A binder at this site has to cover exposed nonpolar surface while satisfying the charged and hydrogen-bonding groups that run through it. The target is a bacterial acetyltransferase of the GNAT family, and the site spans a β-strand, a neighboring helix and a short helical stretch near the N-terminus. All structures and binding effects described here are computational predictions, with no experimental measurement behind them.

Target sequence: MDEPDLSTVNCRFLKAADTNELMALYKDAGWWDQACEQHPQFLSRVVPDSALFVGAFYQKKMIGMGRALSDLVSDAYIQDVVVLQKFRGIGIGRKIIHTLITGLKEHGVDWIGLIGEPGTRKFYESLGFRPMSGHTPYRLKD

Starting binder, a 91-residue minibinder: MDRDEFYELFNELFDVAFEYISNGKVDEERLERVFEKMMELLEESGGSGNLAKAFIGALELVEEFYPDLRPYVEEYLEEFEELLEELEEDQ

This is the structural model for those sequences.
């Protein structure tokens, strides 16, 4: 029985990733829409254009990811945190976030924010994040 | 400072930890080389406090996610903590 556990998943900082594995993660997260389908070449820029990109690997396949966008001066935003559904619930997301935070601290970043997907509040609070009371996220209309 | 060098050392540290899970043995020689490279990078940085803190963070993550490896990394963690104290006193 090859049931994964946290110790069998390795997190790594990446400079490049397999675009098919990235696509699978975006699709599993529900982030693959019509615009992505029309312009899949954005996948080649996700890793090199992120300030930090972390991949989580099981048996040499990337089964989770997360990235940070930052000018690496004082603050950063974490986004695109996802673990394939069959690998969720064993702490891989926590490992990804801690890896990102370690890399951000190397740059002296002292403010790390994110916008959590619905239903992720307890997950991020368990990692030490707190809701930004009185703030409202905005997105340009689409 | 070369951002790639920290990421490469982080990845190599965790490759040693991951290989322990796969093989049941710690490659102590490889682990020692990782720590030597960490010390070299810290020296080349002119004693960057942020880099020292990041190495401490990486070693603490090994202890958190691979607790059986604590005996192999604890001495190195203490060494970096002492160096960080010295660097902050000299700053």
């Amino acid at each position: 029985m090859d049931e994964p556990d946290l110790s069998t998943v390795n997190c790594r900082f990446l400079k490049a990733a397999d675009t098919n594995e990235l696509m699978a993660l975006y699709k599993d997260a529900g982030w693959w829409d019509q615009a992505c389908e029309q312009h899949p070449q954005f996948l080649s820029r996700v890793v090199p254009d992120s300030a930090l990109f972390v991949g989580a690997f099981y048996q040499k396949k990337m089964i989770g990811m997360g990235r940070a966008l930052s000018d690496l001066v004082s603050d950063a935003y974490i986004q695109d945190v996802v673990v394939l559904q069959k690998f969720r619930g064993i702490g891989i997301g926590r490992k990804i976030i801690h890896t990102l935070i370690t890399g951000l601290k190397e740059h002296g970043v002292d403010w790390i924010g994110l916008i959590g997907e619905p239903g992720t509040r307890k997950f991020y609070e368990s990692l030490g994040f707190r809701p930004m009371s009185g703030h409202t996220p905005y997105r340009l209309k689409d | 400072m070369d951002r790639d060098e920290f990421y490469e050392l982080f990845n190599e540290l965790f490759d040693v930890a991951f290989e322990y899970i796969s093989n049941g043995k710690v490659d102590e020689e490889r682990l020692e080389r990782v720590f030597e490279k960490m010390m070299e990078l810290l020296e080349e940085s002119g004693g960057s406090g942020n880099l020292a803190k990041a190495f401490i963070g990486a070693l603490e993550l090994v202890e958190e996610f691979y607790p059986d490896l604590r005996p192999y990394v604890e001495e190195y963690l203490e060494e970096f903590e002492e160096l960080l104290e010295e660097l902050e006193e000299d700053q």

Helix 1 of the binder follows the target strand from N10 to F13, while helix 3 lies against the target helix from R94 to H107. Every substitution is made in the binder, and each design is compared with its parent, the best design up to that point.

R3->S is predicted to boost binding. Near the start of helix 1, the arginine packs against target L72 and H107, whereas the serine gives up that packing and hydrogen-bonds to H107. A short hydroxyl side chain may suit the imidazole better than a long, flexible cation does. The substitution is carried forward.

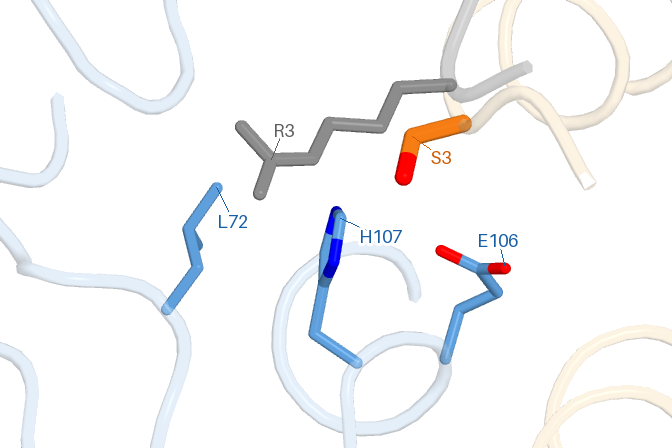
R3->S beside target L72, E106 and H107, with the old side chain in gray, the new one in orange and target residues in blue. The close-ups each come from a single predicted structure, whose polar contacts are dashed; only those that persist from model to model count as bonds in the text.

F10->E ranks far worse than the parent. The phenylalanine, on helix 1, packs against target F13, T99 and T102, bridging the strand and the helix. The glutamate design cannot be placed on the target with confidence, so its contacts are unknown. Putting a carboxylate into this largely nonpolar patch probably costs both packing and hydration.

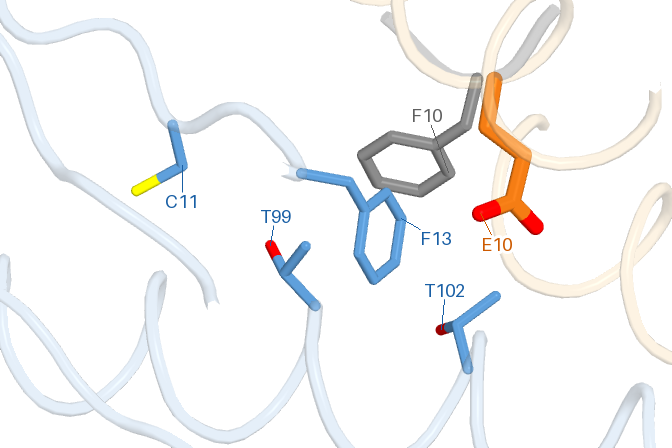
F10->E, laid onto the pose of the earlier design, with target C11, F13, T99 and T102.

F65->H underperforms in silico. On helix 3, the phenylalanine rests against target L6, K95 and H98, but the histidine retains only K95. The salt bridge from binder E64 to target R94 also disappears. The smaller, more polar ring seems to cover this surface less well without adding a compensating bond.

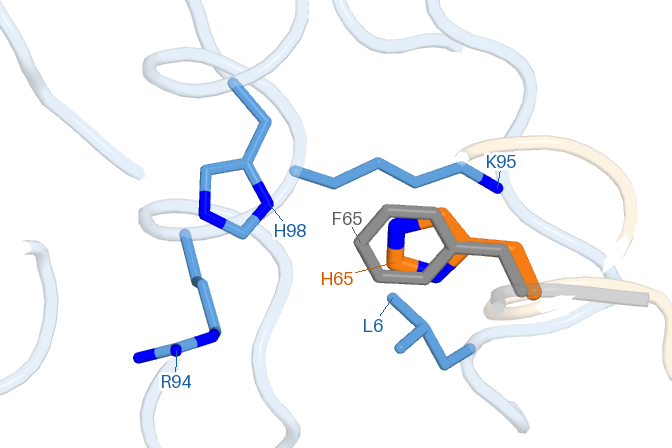
F65->H with target L6, R94, K95 and H98.

A58->P is predicted to destabilize the complex severely. The alanine only grazes target T102. Proline packs against that residue, but binder L51 loses its contact with target E106. Because proline lacks an amide hydrogen and restricts the backbone, a disturbance of helix 3 is the likely cost.

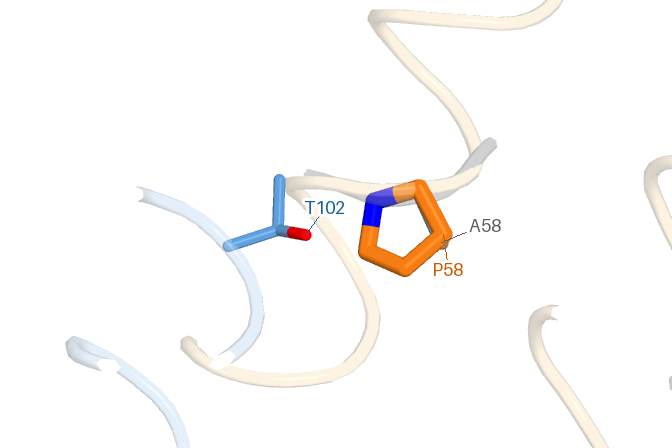
A58->P with target T102.

With L51->F, the design ranks worse. Leucine and phenylalanine both pack against target E106 from helix 3, so the larger ring finds no new partner. The contacts do not explain the decline.

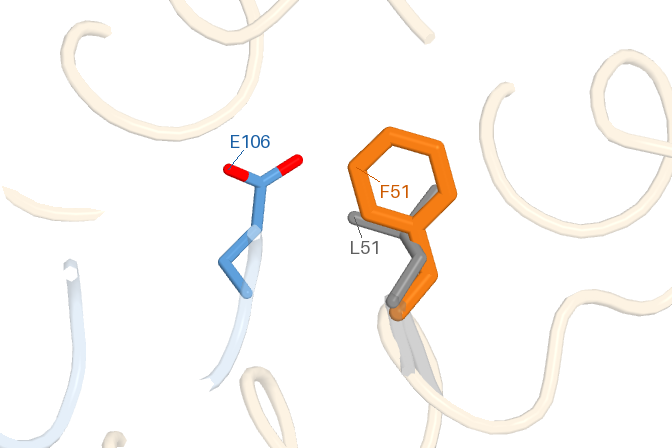
L51->F with target E106.

N50->M is predicted to diminish binding sharply. The asparagine on helix 3 sits lightly against target K105, E106, H107 and G108, where the target helix ends. Methionine remains in marginal contact with all but K105. So small a change in contacts hardly accounts for the outcome, although a compact amide may suit this polar spot better than a long nonpolar chain.

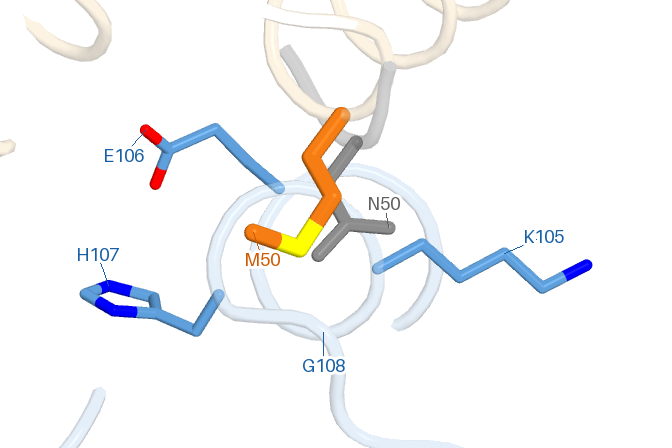
N50->M with target K105, E106, H107 and G108.

L61->S underperforms by a wide margin in silico. The leucine projects from helix 3 onto target H98, which the shorter serine scarcely reaches. The loss of nonpolar cover over the histidine ring is a plausible cause.

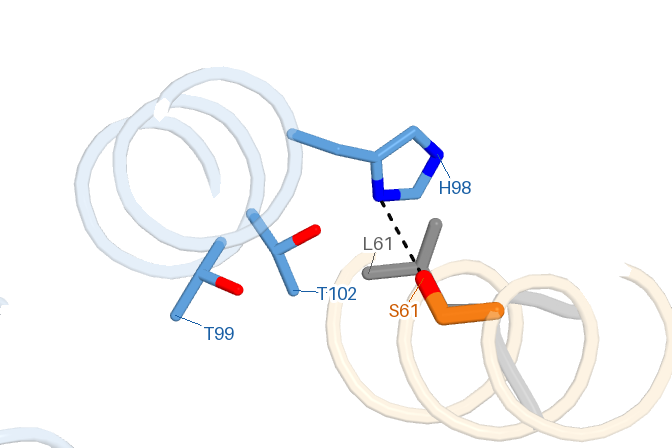
L61->S with target H98, T99 and T102.

N50->R is predicted to be deleterious. Arginine turns the light contacts of the asparagine into packing against target E106, H107 and G108, but it forms no salt bridge, and binder L51 no longer packs on E106. Together with the methionine design, this suggests that a long side chain fits poorly here, whether charged or not.

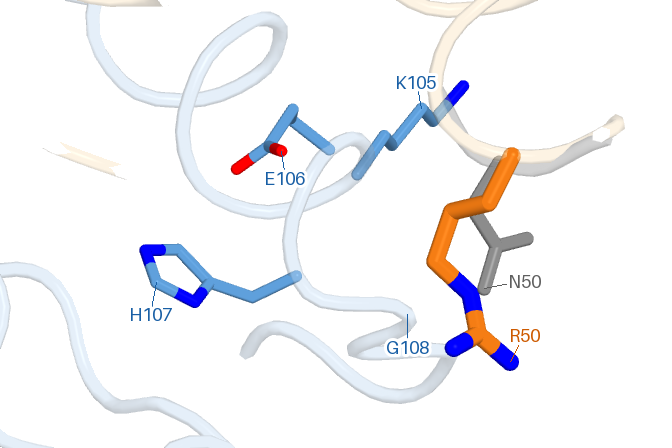
N50->R with target K105, E106, H107 and G108.

F18->T is predicted to be beneficial. The phenylalanine on helix 1 packs against target T8 and N10, and the threonine keeps only N10. Elsewhere, binder Y66 gains a hydrogen bond to the backbone of target S7, while binder L51 loses its packing on target E106. A large ring may be a poor match for these small polar residues, and removing it may let the neighboring groups settle. T18 becomes part of the parent.

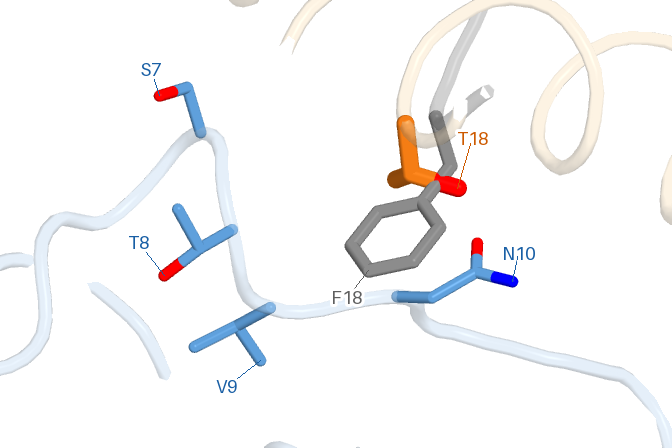
F18->T with target S7, T8, V9 and N10.

F65->D ranks worse than this new parent. The packing of the ring against target L6, K95 and H98 is replaced by a glancing contact with K95. Although the lysine offers an opposite charge, no salt bridge forms, so the aspartate appears to surrender nonpolar contact for little return.

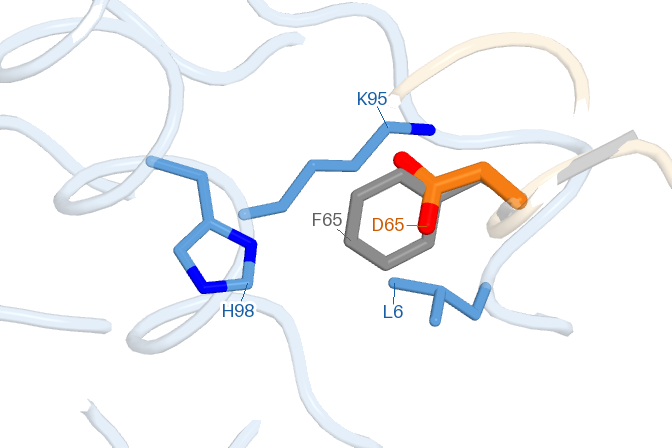
F65->D with target L6, K95 and H98.

F14->S is predicted to be neutral. On helix 1, the phenylalanine makes little contact with target N10, whereas serine hydrogen-bonds to N10 and to the backbone of target C11. Binder T18 and I21 gain packing on target T8, and binder N50 on target G108, but the bond from binder Y66 to the target S7 backbone is lost. These changes may offset one another, and the parent stays as it is.

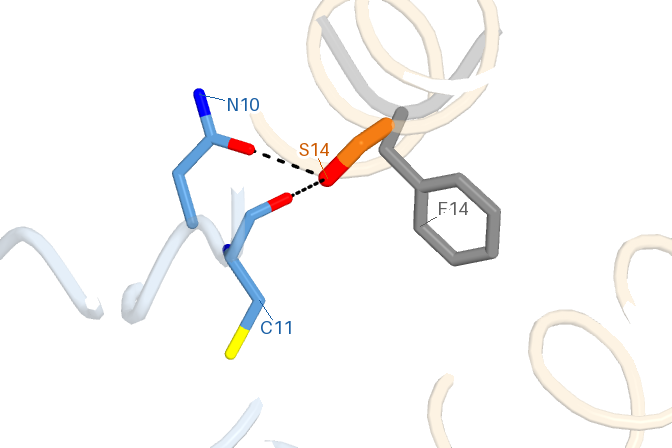
F14->S with target N10 and C11.

L61->I ranks about level with the parent and is not retained. Isoleucine packs on target H98 as leucine does. Binder N50 gains packing on target G108 and binder F65 on target R94, while binder F10 loses target T102. Set beside the serine design, this suggests that nonpolar bulk matters more at this position than the pattern of branching.

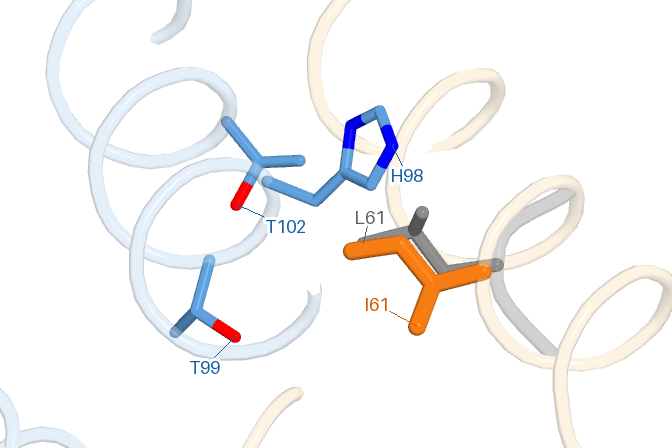
L61->I with target H98, T99 and T102.

For A54->N, the prediction is a strongly destabilized complex. The alanine on helix 3 packs against target E106, and asparagine keeps that contact while adding a hydrogen bond. However, binder S3 loses its own hydrogen bond to E106, and binder F6 comes away from target F13. The larger side chain probably crowds a close fit, disturbing helix 1 more than the new bond can repay.

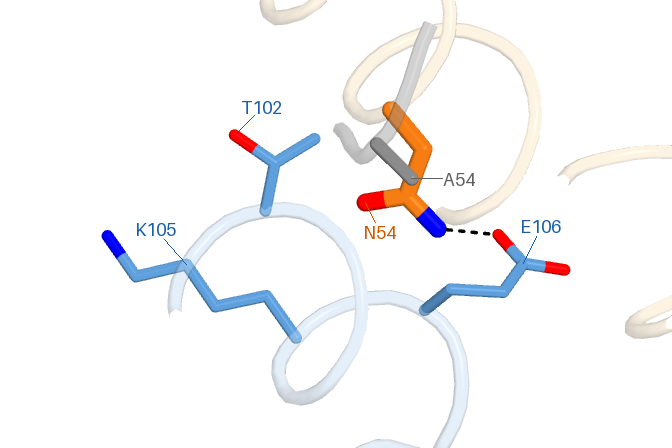
A54->N with target T102, K105 and E106.

F14->S + G57->S + F65->D outperforms the parent in silico. Binder S14 again hydrogen-bonds to target N10 and the C11 backbone. On helix 3, where glycine barely meets target T102, S57 packs against it and forms a hydrogen bond. Binder D65 gives up the ring's contacts with target L6 and H98, but this time it packs on target K95 and forms a salt bridge with it. Binder N50 also gains packing on target G108.

On the same parent, F14->S alone is predicted to be neutral and F65->D alone deleterious. G57->S is never examined by itself, so the gain could come from that serine or from cooperation among the substitutions. All three are carried forward.

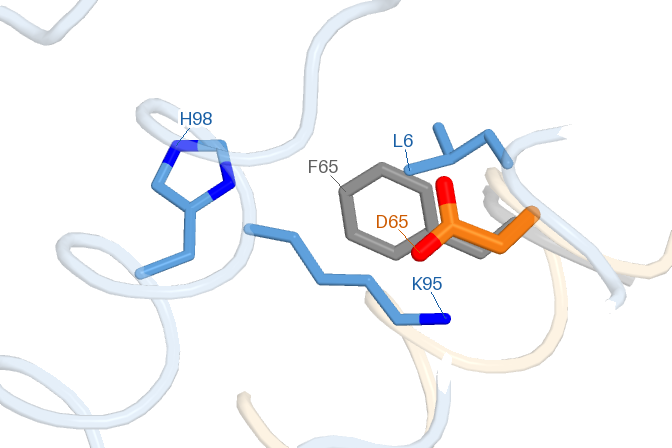
F65->D with target L6, K95 and H98.

F6->K is predicted to diminish binding greatly. From helix 1, the phenylalanine packs against target F13, T102 and E106. Lysine retains only E106, with which it forms a salt bridge. Binder L51 regains packing on E106, but the hydrogen bonds from binder S3 to target E106 and from binder S57 to target T102 are lost, as is the packing of binder D65 on target K95. An ion pair appears to be a poor replacement for a ring that spans the target's strand and helix.

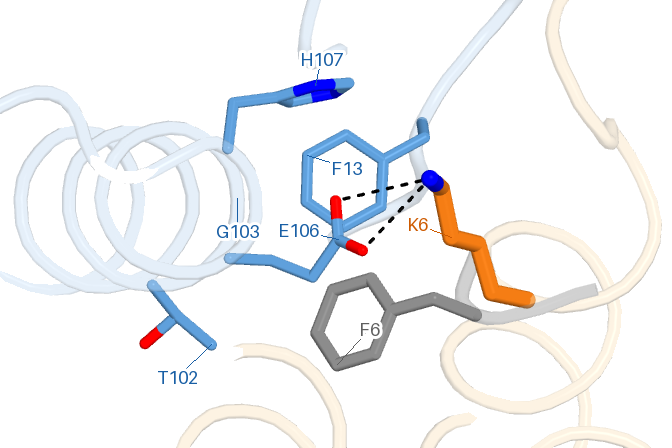
F6->K with target F13, T102, G103, E106 and H107.

I21->G is predicted to stabilize the complex. The isoleucine on helix 1 packs against target S7, while glycine only brushes S7 and T8. On helix 3, binder S57 gains hydrogen bonds to target H98, through its backbone as well as its side chain, and binder L61 gains packing on target K95. Binder D65 loses its salt bridge to K95. Removing bulk at this edge may allow helix 3 to seat more favorably, and G21 is kept.

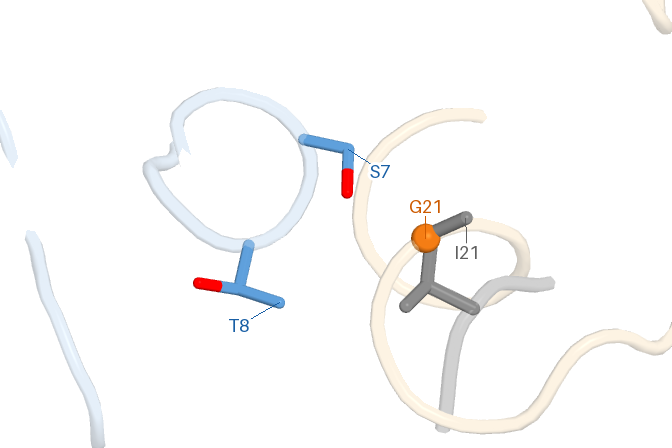
I21->G with target S7 and T8.

F10->Y leaves predicted binding essentially unchanged. Tyrosine preserves the packing against target F13, T99 and T102 and adds a hydrogen bond to T99, while binder S57 loses its backbone bond to target H98. In contrast to glutamate, a polar group seems acceptable here when the aromatic ring remains. The parent keeps its phenylalanine.

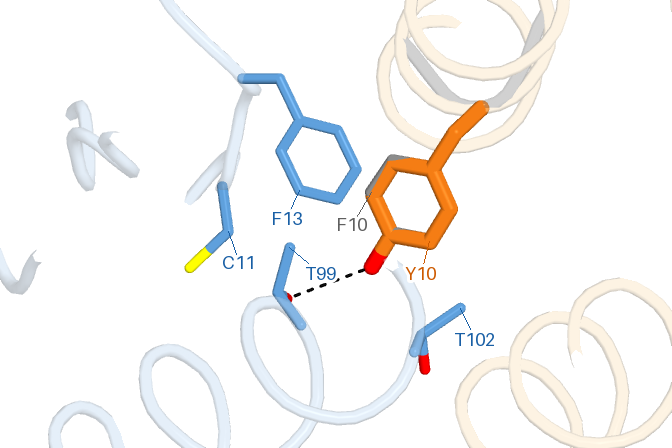
F10->Y with target C11, F13, T99 and T102.

The best design overall carries R3->S + F14->S + F18->T + I21->G + G57->S + F65->D. It ranks far better than the starting binder, and its interface is predicted with confidence.

Final binder sequence: MDSDEFYELFNELSDVATEYGSNGKVDEERLERVFEKMMELLEESGGSGNLAKAFISALELVEEDYPDLRPYVEEYLEEFEELLEELEEDQ

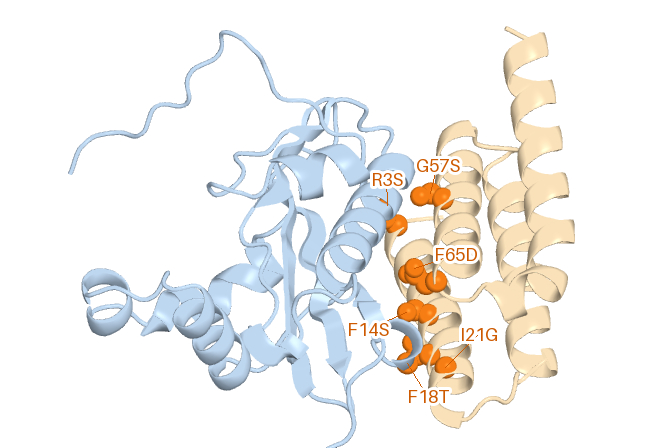
The whole final complex, with the target in pale blue, the binder in pale orange and the side chains that differ from the start as orange spheres.

The predictions favor a nonpolar center surrounded by compact, mostly polar side chains. Binder positions 6 and 10 favor aromatic rings over target F13 and T102, with either phenylalanine or tyrosine serving at position 10. Binder position 61 favors a branched aliphatic side chain against target H98. Binder Y7, which is never varied, adds packing on target F13 and L52 and a hydrogen bond to target H107.

Around this center, the favored binder residues are serine at position 3, bonding to target E106 and H107, threonine at 18 against target T8 and N10, and glycine at 21. Binder S14 bonds to the target strand, S57 bonds to target H98 and T102, and D65 ends up paired with target R94, although these three are supported only as a set. Unvaried binder residues complete the modelled polar network: D4 with target K15, N11 with the target F13 backbone, D15 with target N10 and R12, E64 with target R94, and Y66 with target S7 and K95.

The predictions disfavor replacing the central rings with charged side chains, shrinking binder L61 to serine, placing proline at binder position 58, and exchanging binder F65 for a polar residue with no accompanying change. They also disfavor enlarging binder N50, L51 or A54 near target E106. An added hydrogen bond or salt bridge is not enough by itself, and the predictions favor such bonds where the central packing stays intact.